The target is an 8-oxo-dGTP diphosphatase from Pseudomonadota, or possibly one domain of it. Enzymes of this kind break down an oxidized guanine nucleotide before it can enter DNA.

Target sequence: MPNTAPEQHVIALVAVFNSNHELLLLKRPDDVHCGGLWSLPGGKIENNEMPLQAALRELKEETNLSGKIWRHLGKSSHSYADRTLHFLLFVCYCPDISNIHAESEYIWLKRDTLDPYPMPEANKKLIDMLFMDEVDNYLNTL

Starting sequence of the 76-residue minibinder: MTLAELFSREVEAEAKVNGLSEEEEQELRRIFFARLGAFIRRNGGKFLSADYTAAEIVELDELISDAQEEFERALQ

Backbone model:
């Protein structure tokens, strides 16, 4: 029988800030969903894995960064016709980015300069969270 | 691995990346496991393996997030 509920996935995402308080974006590969758009580091939570563990693994795999001073910032959901994505957003600080290594194109930029960098629709609520007072307080205590 | 083992690893990961003291880690662990125990009792132990659906992961993350908020309040 067909599944009457949409397929669901849980995605851990990381807002990584460097010592200049710039945010890291990665460009999605052209051959995947939303290819050529920019997104936060992250990916699906795997079996035998909880959210912070997934966030740490994805950041390390995608960028070779480890980050510190981790906080769970918020959640968002986005529905497509055939699936629902549940996003779990973390924030972390990475003062030493000298060993960054990503297969994807990447950029560090101030949060208020995101406009020229197209991102998936699903990311809009997550980006809005990056402008909450909670994030300003986080950055001011680094 | 069991849910308890997964939660223990999550506590250890948070303690390591955030530089928690042993006393802070013990408090985080106490809060996590009190909430996990209540969750397991409410669900009749159906979460016995680490092979969870997306809906189950969302429920577990809500439990983790609530525990972290309680922990942050306890630090004040």
């Amino acid at each position: 029988m067909p599944n009457t509920a949409p397929e669901q996935h849980v995605i851990a995402l990381v807002a990584v800030f460097n010592s200049n308080h710039e945010l890291l974006l990665l460009k999605r590969p052209d051959d995947v969903h939303c290819g050529g758009l920019w997104s936060l580091p992250g990916g699906k939570i795997e079996n035998n894995e909880m959210p912070l563990q997934a966030a740490l693994r994805e950041l390390k795999e995608e960028t070779n960064l480890s980050g510190k001073i981790w906080r769970h910032l918020g959640k968002s959901s986005h529905s497509y016709a055939d699936r629902t994505l549940h996003f779990l957003l973390f924030v972390c600080y990475c003062p030493d980015i000298s060993n960054i290594h990503a297969e994807s194109e990447y950029i560090w930029l101030k949060r208020d300069t995101l406009d020229p960098y197209p991102m998936p629709e699903a990311n809009k609520k997550l980006i809005d969270m990056l402008f909450m007072d909670e994030v300003d307080n986080y950055l001011n205590t680094l | 691995m069991t849910l308890a083992e997964l939660f223990s690893r999550e506590v250890e990961a948070e303690a390591k990346v955030n530089g928690l003291s042993e006393e802070e880690e013990q408090e985080l662990r106490r809060i996590f496991f009190a909430r996990l125990g209540a969750f397991i009792r409410r669900n009749g132990g159906k979460f016995l393996s680490a092979d969870y659906t997306a809906a189950e992961i969302v429920e577990l993350d809500e439990l983790i997030s609530d525990a972290q908020e309680e922990f942050e309040r306890a630090l004040q």

The site spans a target helix bearing Pro51, Leu52, Gln53 and Leu56, strands bearing Gln8, Val10, His72, Lys75 and His86, and neighboring loops. The binder faces it with its first and third helices. All structures and binding outcomes here are computed predictions, not assay results. Each candidate makes one substitution in the baseline, the best binder so far, and is compared with it.

What does Ser65→Ala do in the third helix? Result: predicted affinity is about the same, and the baseline stays. Alanine rests against target His72 as serine does, so the hydroxyl appears dispensable.

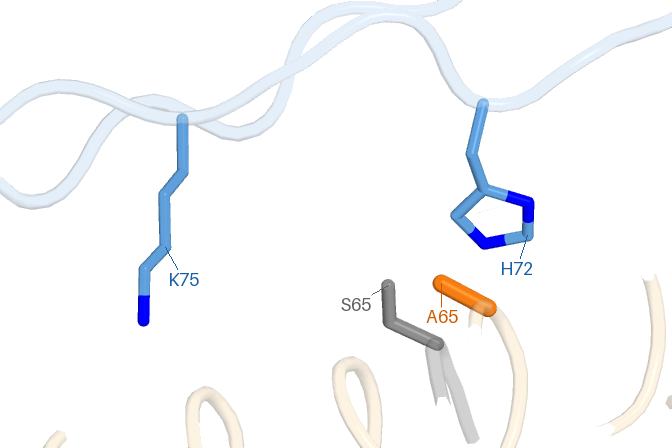
Ser65→Ala beside target His72 and Lys75, with the old side chain gray, the new one orange and target residues blue. Throughout, dashed lines are the polar contacts of just the one model drawn; the discussion ignores those that don't recur across predictions.

How does Ala50→Ser fare in a binder loop? Result: the candidate ranks level with the baseline and is not kept. Alanine touches target Asn48, whereas serine finds no consistent partner, suggesting that this contact contributes little.

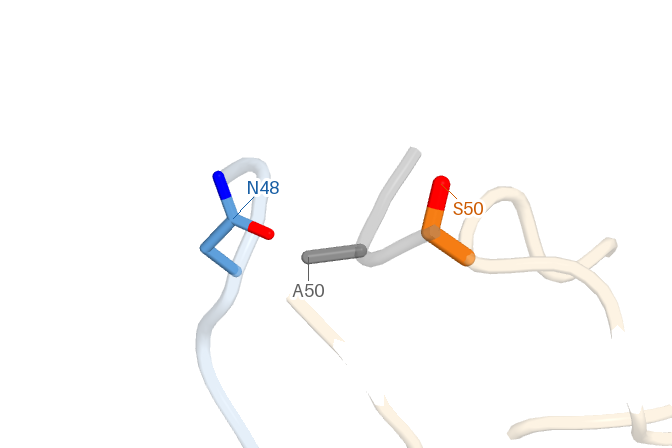
Ala50→Ser near target Asn48.

What follows from Val58→Gln in the third helix? Result: predicted affinity falls sharply. Valine lies against target His86, but with glutamine the binder cannot be placed reliably. A longer, polar side chain may fit poorly here, though there are no dependable new contacts to confirm it.

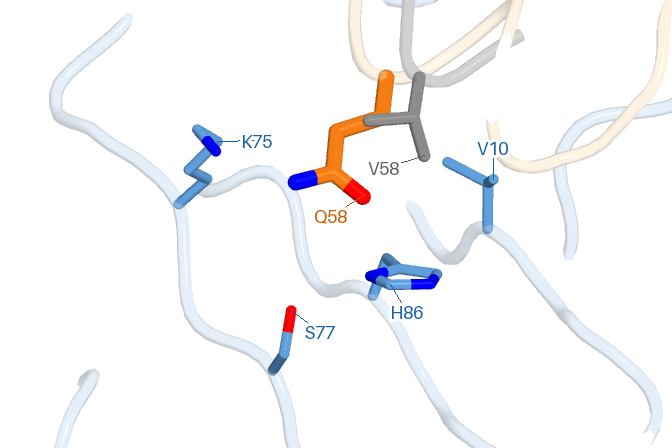
Val58→Gln with target Val10, Lys75, Ser77 and His86.

And Ile57→Met, one position earlier? Result: predicted binding hardly changes, so isoleucine stays. Isoleucine meets target Val10, while flexible methionine also reaches Ile45, Met50 and Pro51. Touching more of this hydrophobic patch brings no evident advantage.

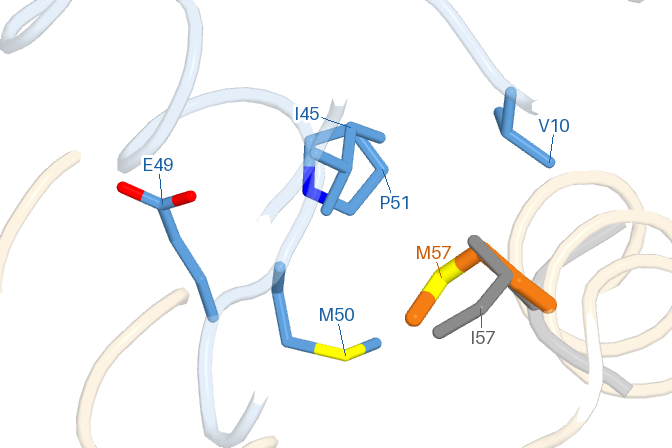
Ile57→Met among target Val10, Ile45, Glu49, Met50 and Pro51.

What about Val17→Ile in the first helix? Result: the substitution is predicted to improve binding and enters the baseline. Isoleucine keeps valine's contacts with target Leu56 and Trp70 and adds Leu52, so its extra carbon plausibly covers this nonpolar surface better. Other contacts shift too: binder Arg9 gains hydrogen bonds to target Gln53 and the Asn48 backbone, while binder Glu10 loses its bond to the target Leu52 backbone.

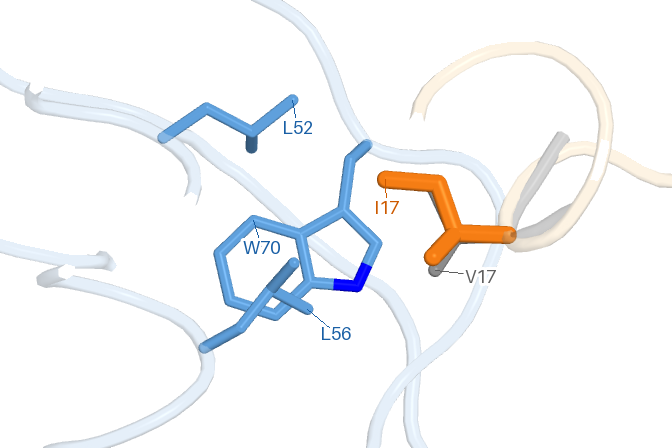
Val17→Ile against target Leu52, Leu56 and Trp70.

Does the neighboring Asn18→Ile change anything? Result: predicted affinity is lower, and asparagine stays. Its amide hydrogen-bonds to the backbone of target Ile69 and Trp70. Isoleucine's side chain cannot do so and makes no lasting contact, while binder Ile17 loses touch with target Leu52. The exposed backbone seems to need a polar partner.

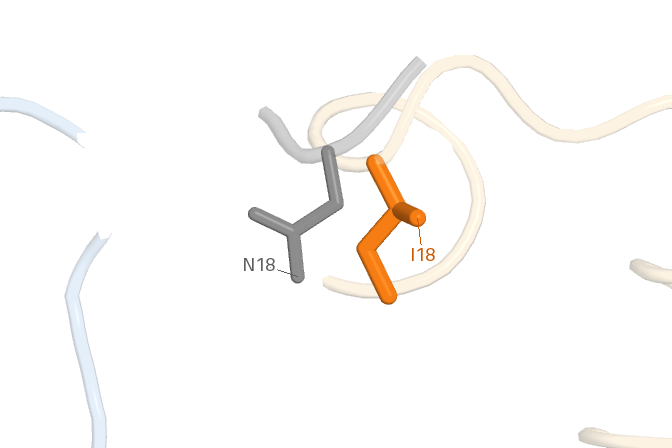
Asn18→Ile, with the old binder laid onto the new pose and no target residue close enough to be drawn.

Where does Ala54→Thr, in the third helix, leave the design? Result: it ranks lower and is dropped. Alanine touches target Gln8; threonine keeps that contact, hydrogen-bonds to the Gln8 backbone and reaches Val10. These additions do not explain the decline, though the larger side chain may be awkward to accommodate.

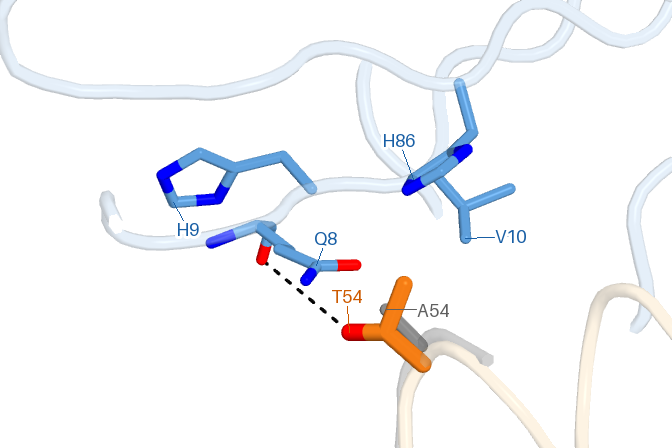
Ala54→Thr beside target Gln8, His9, Val10 and His86.

What happens with Gln68→Glu, farther along that helix? Result: predicted affinity rises, and this candidate becomes the baseline. Both side chains hydrogen-bond to target His72, and binder Asp61 now also presses against that histidine. A charged carboxylate may be a stronger partner for the ring than a neutral amide is.

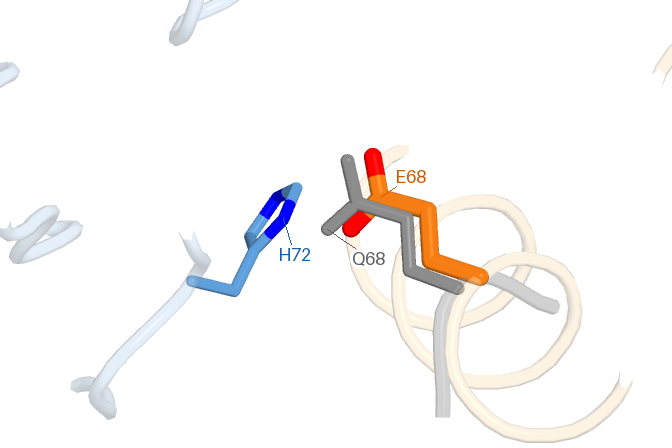
Gln68→Glu next to target His72.

How does Glu14→Leu compare in the first helix? Result: it is computed to be roughly neutral and is not adopted. Either residue leans on target Leu52. Glutamate's methylene groups may already supply all the nonpolar contact that is useful here.

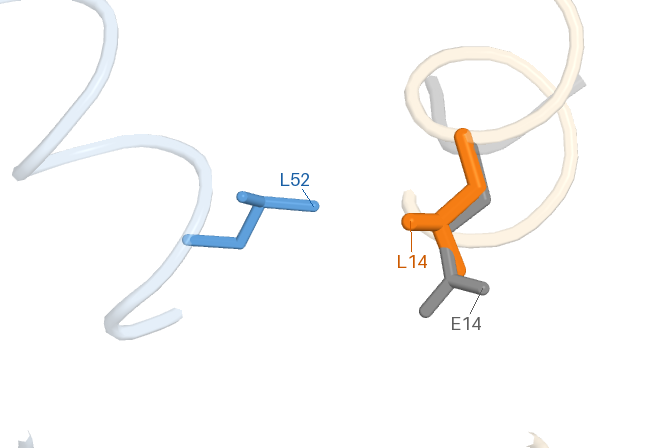
Glu14→Leu against target Leu52.

What is the effect of Ile17→Lys? Result: it is computed to be strongly unfavorable. Isoleucine sits among target Leu52, Leu56 and Trp70, whereas the lysine candidate has no trustworthy bound arrangement. Burying a charge there would probably be costly, consistent with the earlier gain from enlarging a hydrophobic side chain.

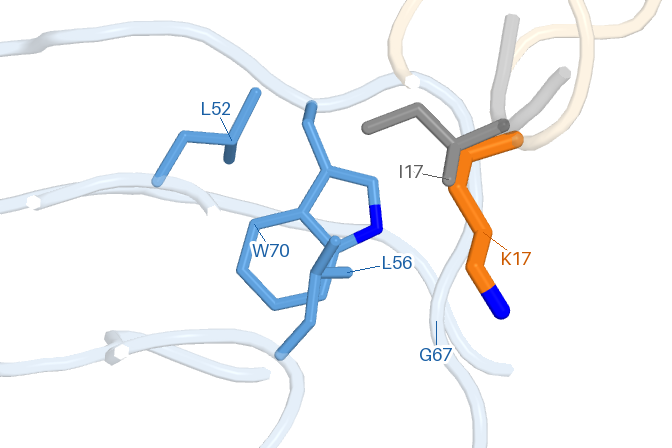
Ile17→Lys with target Leu52, Leu56, Gly67 and Trp70.

Back in the third helix, what does Ser65→Thr bring? Result: predicted affinity is far lower. Serine rests on target His72, but threonine only grazes it. Binder Arg9 also loses its hydrogen bond to target Gln53, and binder Ile57 parts from target Ile45. Since alanine is tolerated, the added branch may disturb how the helix sits.

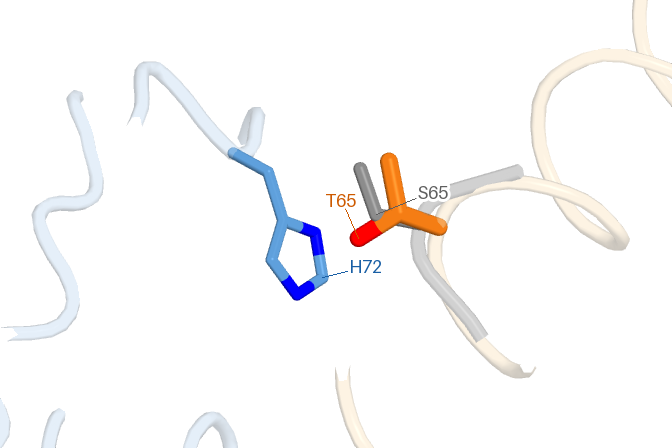
Ser65→Thr beside target His72.

How does the binder respond to Ala54→Gln? Result: the candidate ranks much lower. Glutamine retains alanine's contact with target Gln8, reaches Val10 and hydrogen-bonds to its backbone. However, binder Arg9 loses its bonds to target Asn48 and Gln53, and binder Asp61 sits less closely against target His72. Together with threonine, this suggests that extra bulk here unsettles the interface, even when it adds a hydrogen bond.

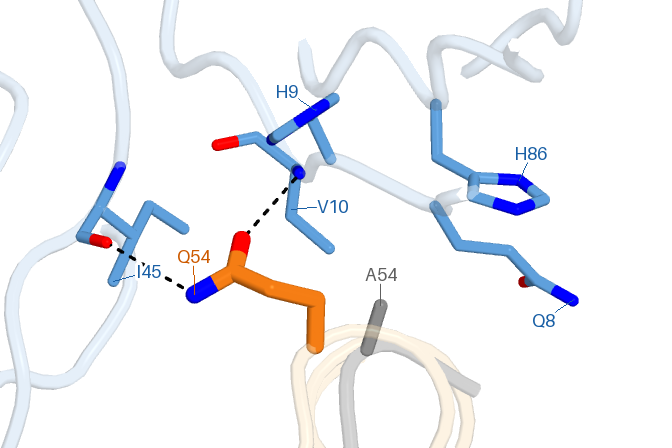
Ala54→Gln among target Gln8, His9, Val10, Ile45 and His86.

What comes of Glu62→Trp, also in the third helix? Result: it is predicted to impair binding severely. Glutamate forms a salt bridge with target Lys75; tryptophan touches the lysine but cannot pair with its charge. Binder Asn18 also loses its bond to the target Ile69 backbone. Lost charge, added bulk or both could be responsible.

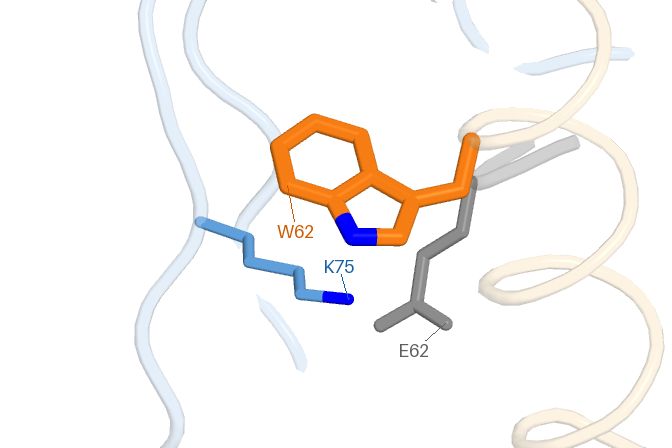
Glu62→Trp next to target Lys75.

And Glu62→Asp at the same position? Result: predicted affinity holds steady, and the baseline keeps glutamate. The shorter aspartate gives up the close packing with target Lys75 but preserves the salt bridge. Charge therefore seems more important here than exact length.

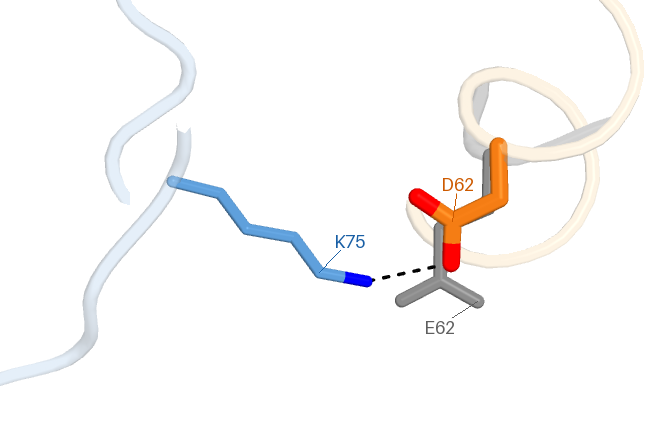
Glu62→Asp next to target Lys75.

What does the isomer swap Ile57→Leu do? Result: predicted affinity falls, so isoleucine remains. In this baseline it contacts target Val10, Ile45 and Pro51; leucine meets all of these and Met50 too. The contacts leave the loss unexplained. Methionine was tolerated in an earlier baseline, so leucine's particular shape may be the difficulty.

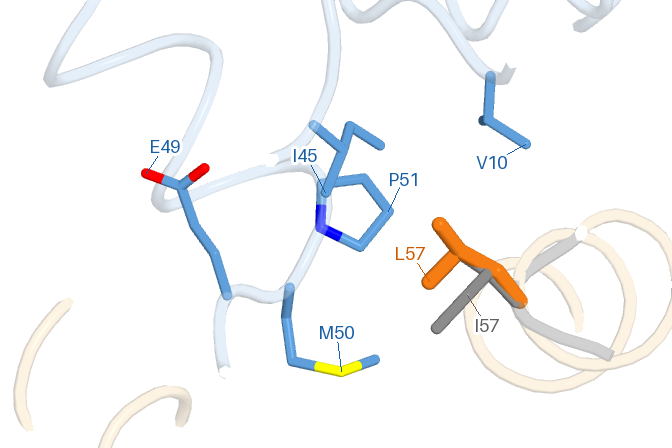
Ile57→Leu among target Val10, Ile45, Glu49, Met50 and Pro51.

How does Ala13→Ile fare in the first helix? Result: it is computed to be favorable and joins the baseline. Alanine has no persistent contact with the target, while isoleucine reaches Gln53. The larger side chain probably fills unused space against the target helix, one turn from binder Ile17.

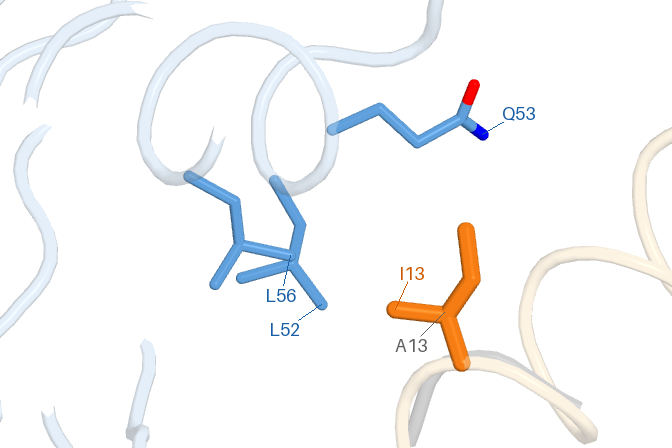
Ala13→Ile near target Leu52, Gln53 and Leu56.

The best design overall carries Ala13→Ile/Val17→Ile/Gln68→Glu. Its predicted affinity is far higher than the starting binder's, and its interface is modelled with confidence.

Final sequence: MTLAELFSREVEIEAKINGLSEEEEQELRRIFFARLGAFIRRNGGKFLSADYTAAEIVELDELISDAEEEFERALQ

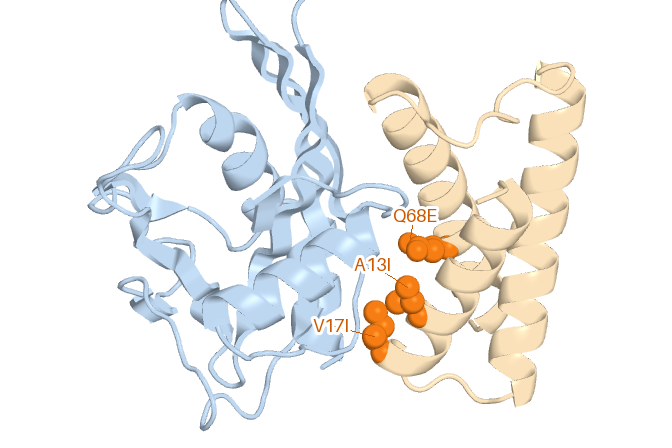
The final complex, with the target pale blue, the binder pale orange and the side chains that differ from the start as orange spheres.

What, then, does this target want from a binder? On the first helix, the predictions favor isoleucine at 17 against target Leu52, Leu56 and Trp70, and isoleucine at 13 against target Gln53. Beside them, they favor asparagine at 18 to bond with the backbone of target Ile69 and Trp70. Position 14 accepts glutamate or leucine.

On the third helix, they favor acids facing the target's histidine and lysine: glutamate at 68 for His72, and glutamate or aspartate at 62 for Lys75. Between the helices' polar contacts, fit matters: alanine at 54, isoleucine or methionine at 57, valine at 58, and serine or alanine at 65. The final model also links binder Arg9 and Glu10 to target Gln53, binder Asp61 to target His72, and binder Glu72 to target Arg71, though no substitution tests these positions.

The predictions argue against a charge at 17, a hydrophobic replacement for the amide at 18 or the acid at 62, larger side chains at 54 or 65, leucine at 57 and glutamine at 58. They favor side chains whose size and chemistry match the local surface over those that simply touch more of it.